The binder covers a patch of a bacterial helix-turn-helix transcriptional regulator where two helical stretches meet neighbouring strands and short loops. The surface mixes charged side chains with leucine, tyrosine and glycines that leave the backbone accessible. All structures and binding outcomes here are predictions, with no measured affinities behind them.

Target sequence: MNTKILRDLFIGFIRIHILFHANQESVFGSALMIELARHGYNVGPGTLYPILHGLEKDGLLLSKTRVVNGKRRRCYEITGYGKDLLDKARQQAKELIEEIDEENRNVNEKEY

The binder is a nanobody, numbered sequentially along its chain, which starts as: EVQLVESGGGLVQAGGSLRLSCVASGIPVDLLYLAWYRQPPGNERDWVATIFGDKKHYADSVKGRFTVSRDNAKNTLYLQMNSLEPEDTATYYCWDEMRKIWGQGTLVTVSS

Here is the predicted structure of the unmutated complex.
């Protein structure tokens, strides 16, 4: 089993999920891990924080230290560039799903 | 505390060029996370370009025609706009992503 290819695919989807949640509200790492787990992505700090740091270095996210429930947390917010990338990713994902659905439709029509 | 003042807007014919300036005060420009936005008449503000460190990012609609840069000695962010089209007509704003501060804007009108 090629674990590297699967990891690369999951990291791509995880980036989109992070941008989506950061677009809705300011988010921090432990809350993101819980939310990603709800969607079937079991990521620990050793995977998540490098992804967050990379997104920040690329200008897609910004971080600020805030007090949340009495604890100092690094919270992430989406940037204008990040919103543009999220919209583009959603468009490309929609086009991919539509192409896949059309191919399945053509196969079913041949069977008809 | 941080203030952003845009200038350099005006009327220009299609195919022409214009350079916008955003002068920052209160904090050195290389410590700011600055972006250009534009608001076409009757529309919302759209992200145009971002500069962060030595990384530059552009909306697809302006890529290859617009260049963002900064001059630390003048504490100024620039937007060089080439091959202008009527669809580029908008009020252009400088934006501080971290502090959520807008400049007052500079109007660019591109005639056909």
């Amino acid at each position: 089993m090629n674990t590297k290819i699967l990891r690369d695919l999951f990291i791509g989807f995880i980036r989109i999920h992070i941008l989506f949640h950061a677009n809705q509200e300011s988010v921090f790492g432990s809350a993101l891990m819980i939310e990603l787990a709800r969607h079937g992505y079991n990521v620990g700090p050793g995977t998540l924080y490098p992804i967050l740091h990379g997104l920040e270095k690329d200008g897609l996210l910004l971080s600020k230290t805030r007090v949340v429930n009495g604890k100092r947390r690094r919270c992430y917010e989406i940037t204008g560039y990040g919103k543009d990338l999220l919209d583009k990713a959603r468009q490309q994902a929609k086009e991919l799903i539509e192409e896949i659905d059309e191919e399945n439709r053509n196969v079913n029509e041949k069977e008809y | 505390e941080v203030q952003l003042v845009e200038s350099g807007g005006g009327l220009v014919q299609a195919g022409g060029s214009l350079r916008l300036s955003c002068v920052a005060s209160g904090i050195p420009v290389d410590l700011l996370y600055l972006a250009w936005y534009r608001q076409p008449p009757g529309n919302e503000r759209d992200w145009v370009a971002t500069i962060f460190g030595d990384k530059k990012h552009y909306a697809d609609s302006v890529k290859g025609r617009f260049t963002v840069s900064r001059d630390n000695a003048k504490n100024t962010l620039y937007l060089q706009m080439n091959s202008l089209e009527p669809e580029d007509t908008a009020t252009y704003y400088c934006w501080d992503e971290m502090r959520k501060i807008w400049g007052q804007g500079t109007l660019v009108t591109v005639s056909s």

Each mutant is compared with the template, the best design up to that point.

## Mutant 1

Problem: What happens with leucine in place of Tyr33, in the binder's CDR1 loop?

Solution: Predicted binding is weaker. Tyr33 hydrogen-bonds to the backbone of the target's Gly59 and lies against Gly59, Leu62 and Thr79. Leucine keeps only Leu62, suggesting that it covers too little of this patch.

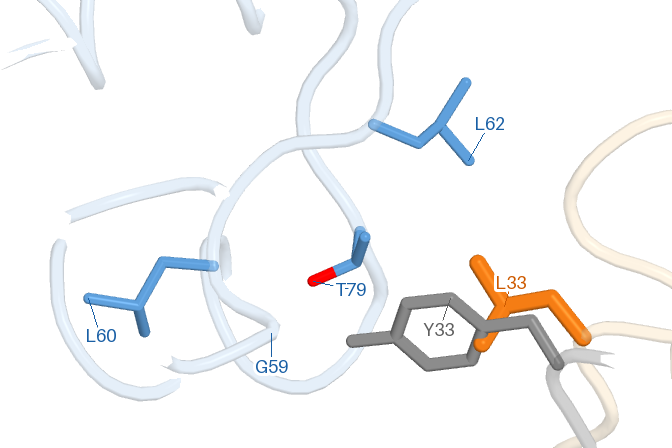
Leucine (orange) replaces Tyr33 (gray) near the target's Gly59, Leu62 and Thr79 (blue), in the colours used for all close-ups. These views use one predicted model apiece and draw its polar contacts as dashes; a bond that most other predictions lack is treated as absent in the text.

## Mutant 2

Problem: How does isoleucine in place of the binder's Tyr33 fare?

Solution: It underperforms by a wide margin in silico. The complex cannot be modelled reliably, so the new contacts are unknown. A short, branched side chain may be a poor stand-in for the flat ring.

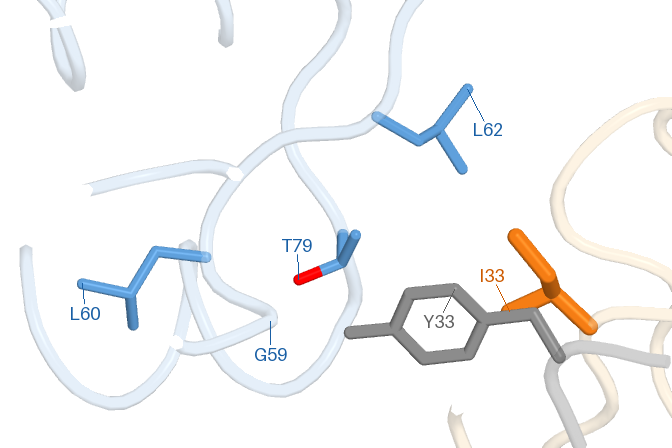
Isoleucine replaces Tyr33 near the target's Gly59, Leu62 and Thr79.

## Mutant 3

Problem: What does methionine in place of Phe52, in the binder's CDR2 loop, do?

Solution: Predicted binding is essentially unchanged. Phe52 only grazes the target's Glu56 and Lys57, while methionine settles against Gly59. Trading one nonpolar group for another seems to matter little, and Phe52 stays.

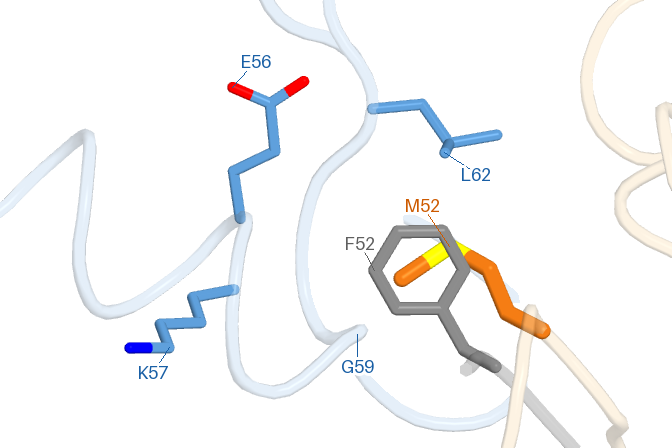
Methionine replaces Phe52 near the target's Glu56, Lys57 and Gly59.

## Mutant 4

Problem: What about lysine in place of the binder's Phe52?

Solution: This mutant outperforms in silico and becomes the template. Lysine only brushes the target's Glu56, so direct contacts do not explain the result. A positive charge may suit this acidic neighbourhood better than a nonpolar ring.

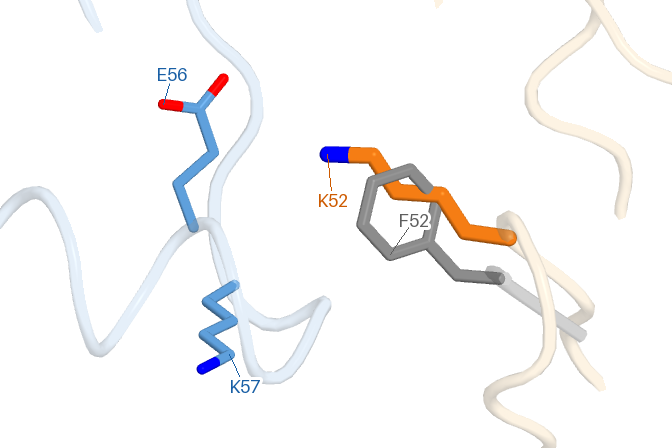
Lysine replaces Phe52 near the target's Glu56 and Lys57.

## Mutant 5

Problem: In the binder's CDR3 loop, what follows from tyrosine in place of Met98?

Solution: The mutant is about level with the template in silico and is not kept. Met98 rests on the target's Leu62 and Lys64, and its backbone hydrogen-bonds to Lys64. Tyrosine gives up Leu62 but preserves both interactions with Lys64, which may be enough.

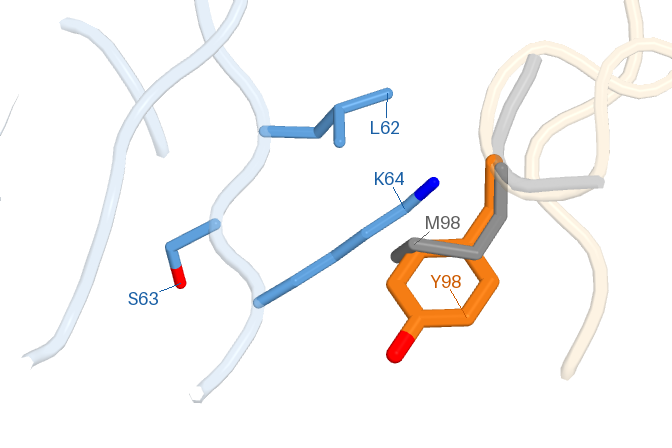
Tyrosine replaces Met98 near the target's Leu62 and Lys64.

## Mutant 6

Problem: How does arginine in place of the binder's Lys52 compare?

Solution: There is no clear predicted change, so lysine stays. Arginine skims the target's Gly59, Leu61, Leu62 and Thr79 as well as Glu56, while the binder's Tyr33 loses its Gly59 hydrogen bond and its Thr79 contact. The tie is consistent with charge mattering more than shape at position 52.

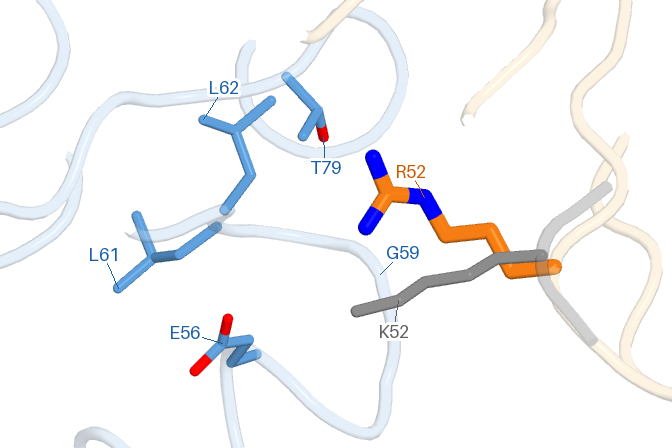
Arginine replaces Lys52 near the target's Glu56, Gly59, Leu62 and Thr79.

## Mutant 7

Problem: What is the effect of isoleucine in place of His57, in the binder's CDR2?

Solution: Predicted binding stays much the same, and histidine is retained. Isoleucine still leans on the target's Tyr81 but cannot make histidine's hydrogen bond to the Asp58 backbone. The binder's Lys55 trades its salt bridge with Asp58 for simple packing, and Tyr33 loses its Gly59 hydrogen bond and Thr79 contact. These polar links appear dispensable in this setting.

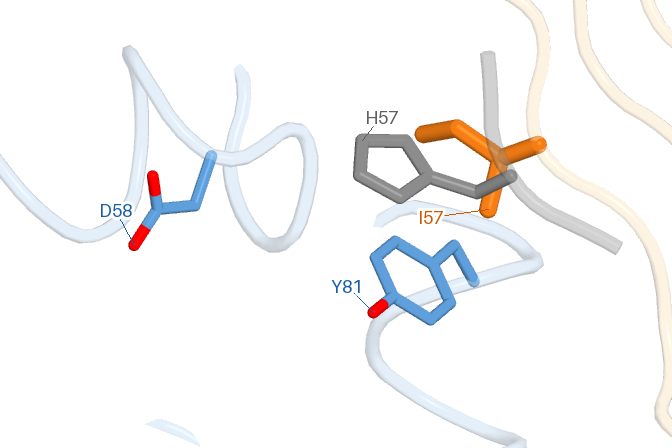
Isoleucine replaces His57 near the target's Asp58 and Tyr81.

## Mutant 8

Problem: Does phenylalanine in place of the binder's Met98 change anything?

Solution: It is a comparable predicted binder, and methionine stays. Like tyrosine, phenylalanine drops the target's Leu62 but keeps the packing and hydrogen bond with Lys64. That bond uses the binder's backbone, which may explain the tolerance.

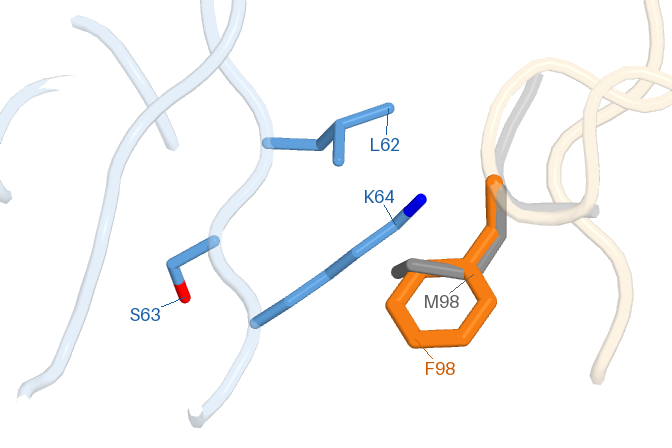
Phenylalanine replaces Met98 near the target's Leu62 and Lys64.

## Mutant 9

Problem: What happens with arginine in place of Thr50, in the binder's CDR2?

Solution: The result is a large predicted loss. Threonine makes only glancing contact with the target's Tyr81, and the mutant yields no trustworthy binding arrangement. There may be no room here for a long, charged side chain.

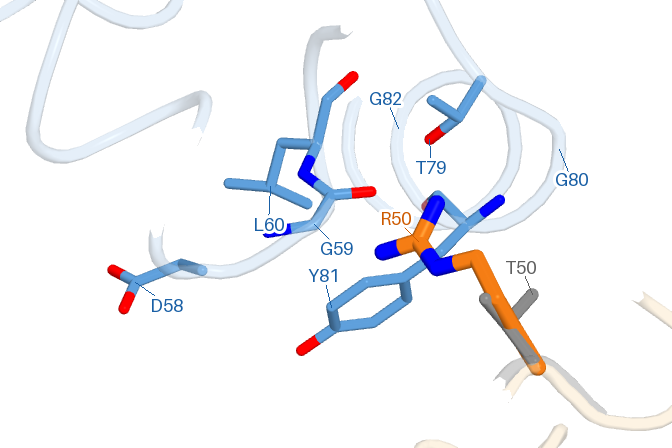
Arginine replaces Thr50, laid onto the earlier design's pose near the target's Asp58, Gly59 and Tyr81.

## Mutant 10

Problem: How does threonine in place of Glu97, in the binder's CDR3, fare?

Solution: It is expected to be a much weaker binder. Glu97 lies against the target's Thr79 and hydrogen-bonds to the Gly80 backbone, whereas the mutant's placement is uncertain. Threonine probably lacks the reach, and certainly the carboxylate, to serve the same way.

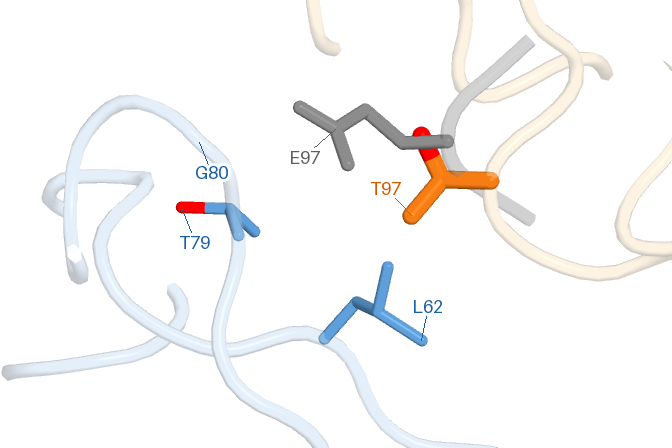
Threonine replaces Glu97 near the target's Thr79 and Gly80.

## Mutant 11

Problem: With Lys52 now in the template, what does isoleucine in place of the binder's Tyr33 do?

Solution: It is a poorer predicted binder. Tyrosine engages the target's Gly59, Leu62 and Thr79, but isoleucine holds no lasting contact. The binder's Lys52 gains a hydrogen bond to the target's Glu56 backbone, which apparently cannot make up for the missing ring.

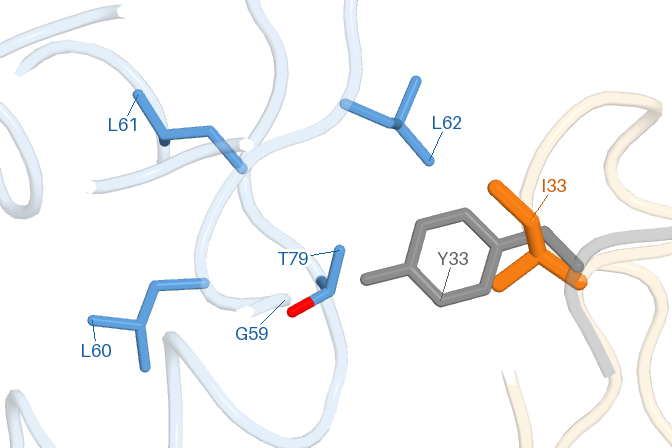
Isoleucine replaces Tyr33 near the target's Gly59, Leu62 and Thr79.

## Mutant 12

Problem: What about phenylalanine in place of the binder's Tyr33?

Solution: Predicted binding is stronger, and Phe33 joins Lys52 in the template. Without the hydroxyl, the hydrogen bond to the target's Gly59 disappears, and the ring rests on Gly59 and Thr79 rather than Leu62 and Thr79. This suggests that the ring is the useful part, and that the hydroxyl's bond may not repay the cost of shedding water.

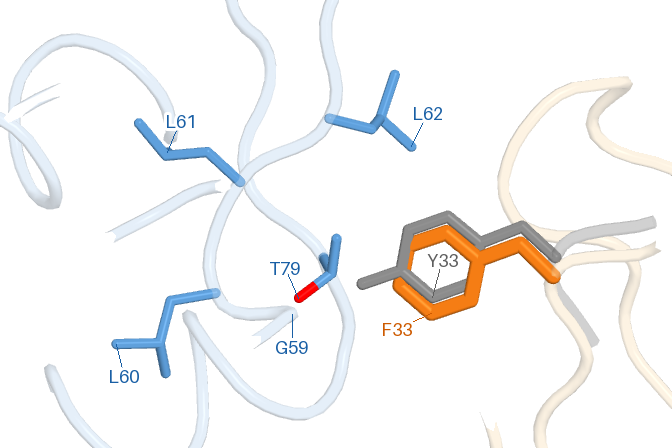
Phenylalanine replaces Tyr33 near the target's Gly59, Leu62 and Thr79.

## Mutant 13

Problem: What follows from leucine in place of Lys55, in the binder's CDR2?

Solution: It brings a predicted gain and is carried forward. Lysine forms a salt bridge with the target's Asp58 and a hydrogen bond to the Lys57 backbone; leucine simply nestles against Asp58. Exposed salt bridges compete with water and often contribute little, so a snug nonpolar contact may be worth more.

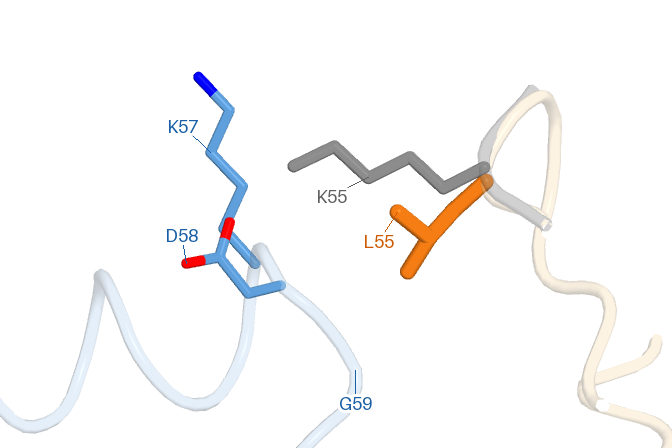
Leucine replaces Lys55 near the target's Lys57 and Asp58.

## Mutant 14

Problem: How does tyrosine in place of the binder's His57 compare?

Solution: It underperforms in silico. Tyrosine keeps the hydrogen bond to the target's Asp58 backbone and the packing on Tyr81, but loses histidine's hydrogen bond to Tyr81. It also presses on Asp58, and the binder's Leu55 loses its own contact there. Since the smaller isoleucine is tolerated in an earlier template, crowding is a plausible cause.

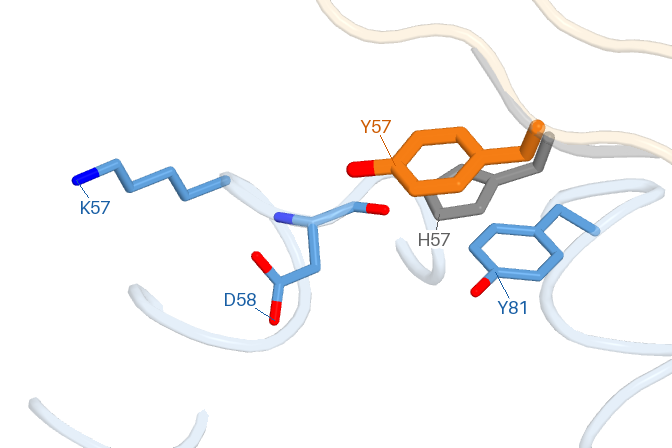
Tyrosine replaces His57 near the target's Asp58 and Tyr81.

## Mutant 15

Problem: What is the effect of phenylalanine in place of the binder's Leu55?

Solution: A weaker binder is expected. The packing on the target's Asp58 is gone, and the ring merely grazes Lys57. Being nonpolar seems insufficient without a matching shape.

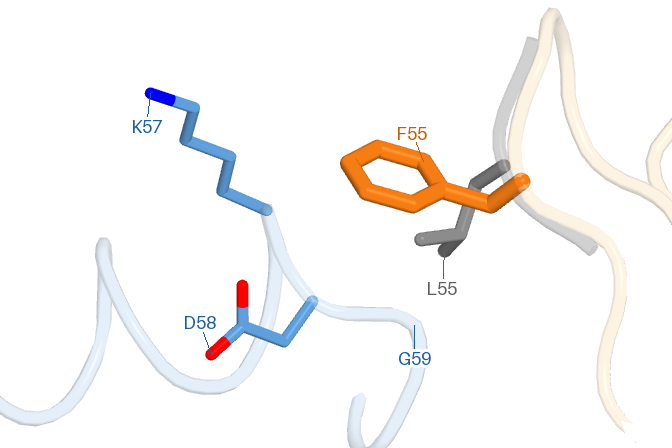
Phenylalanine replaces Leu55 near the target's Lys57 and Asp58.

## Mutant 16

Problem: What happens with tryptophan in place of the binder's Phe33?

Solution: The substitution gives a predicted loss. Tryptophan keeps the target's Gly59 and Thr79 and adds Leu61 and Leu62, so the contacts alone do not account for it. The larger ring may fit less comfortably.

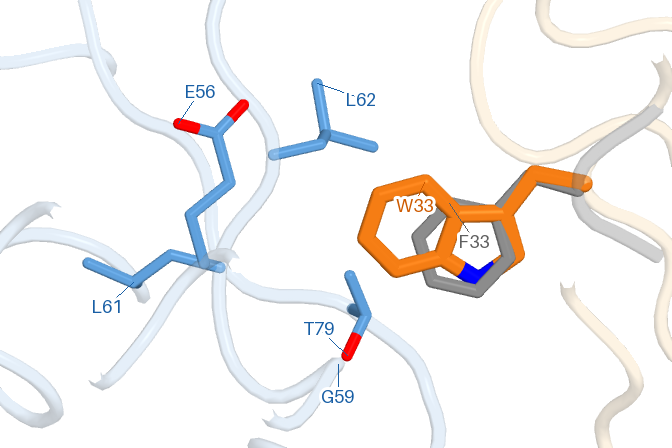
Tryptophan replaces Phe33 near the target's Gly59, Leu61, Leu62 and Thr79.

## Mutant 17

Problem: How does aspartate in place of the binder's Leu55 fare?

Solution: Predicted binding is weaker. Like phenylalanine, aspartate loses the packing on the target's Asp58 and scarcely reaches Lys57. Repulsion between the two aspartates may add to the cost.

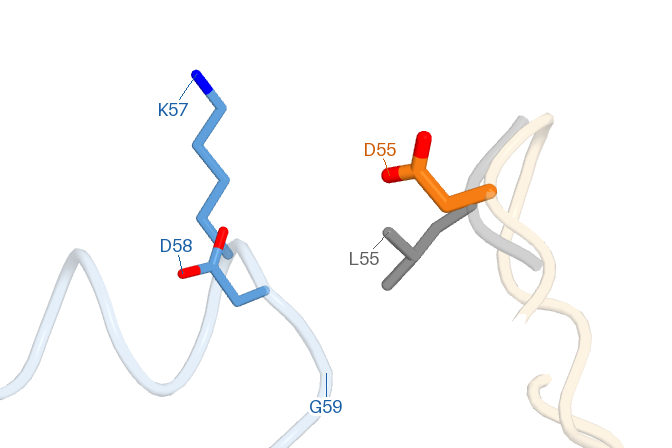
Aspartate replaces Leu55 near the target's Lys57 and Asp58.

## Mutant 18

Problem: What does glycine in place of the binder's Glu97 do?

Solution: It is a far poorer predicted binder, with no dependable model of the complex. Glycine removes the side chain that meets the target's Thr79 and Gly80. Together with the threonine result, this points to Glu97 as an anchor.

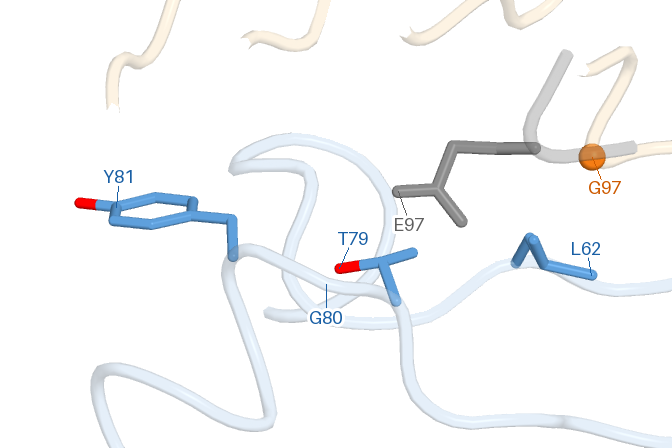
Glycine replaces Glu97 near the target's Thr79 and Gly80.

## The resulting design

The best design is mutant 13, which carries Phe33, Lys52 and Leu55. It far outperforms the starting nanobody in silico, though confidence in its modelled interface is only moderate.

Final sequence: EVQLVESGGGLVQAGGSLRLSCVASGIPVDLLFLAWYRQPPGNERDWVATIKGDLKHYADSVKGRFTVSRDNAKNTLYLQMNSLEPEDTATYYCWDEMRKIWGQGTLVTVSS

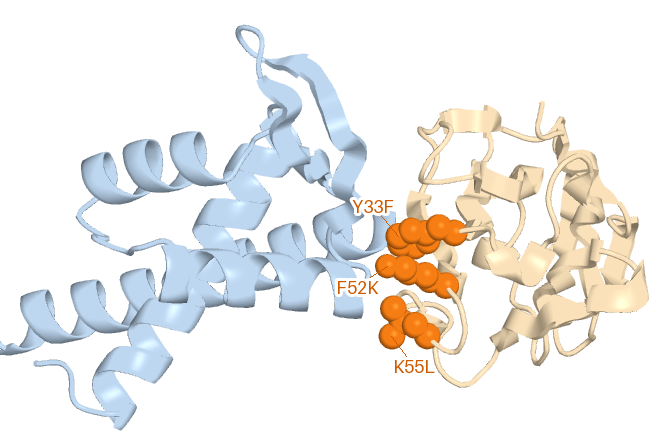
The final complex shows the target in pale blue, the binder in pale orange and the side chains that differ from the start as orange spheres.

## What this target wants from a binder

The predictions favor an interface built around the target's Gly59, Thr79 and Gly80. The binder's Glu97 supplies a hydrogen bond to the Gly80 backbone, and position 33 does best with phenylalanine lying across Gly59 and Thr79.

Along the helix bearing the target's Glu56 and Asp58, they favor leucine at binder position 55 and a positive charge at 52, where lysine hydrogen-bonds to the Glu56 backbone in the final model. Position 57 suits a moderately sized side chain against the target's Tyr81, and position 98 accepts methionine, phenylalanine or tyrosine beside Lys64.

Other modelled contacts go untested. The binder's Trp47 rests on the target's Gly80, Tyr81 and Asp84, while its Asp60 and Lys100 form salt bridges with Lys88 and Glu77, respectively. The binder's Lys63 also sits near the like-charged Lys88, a possible liability.

On the binder, the predictions argue most strongly against shortening Glu97 or putting arginine at 50 or isoleucine at 33. They also disfavor leucine or tryptophan at 33, phenylalanine or aspartate at 55, and tyrosine at 57. On this surface, a well-fitting side chain appears to count for more than added bulk or extra polar bonds.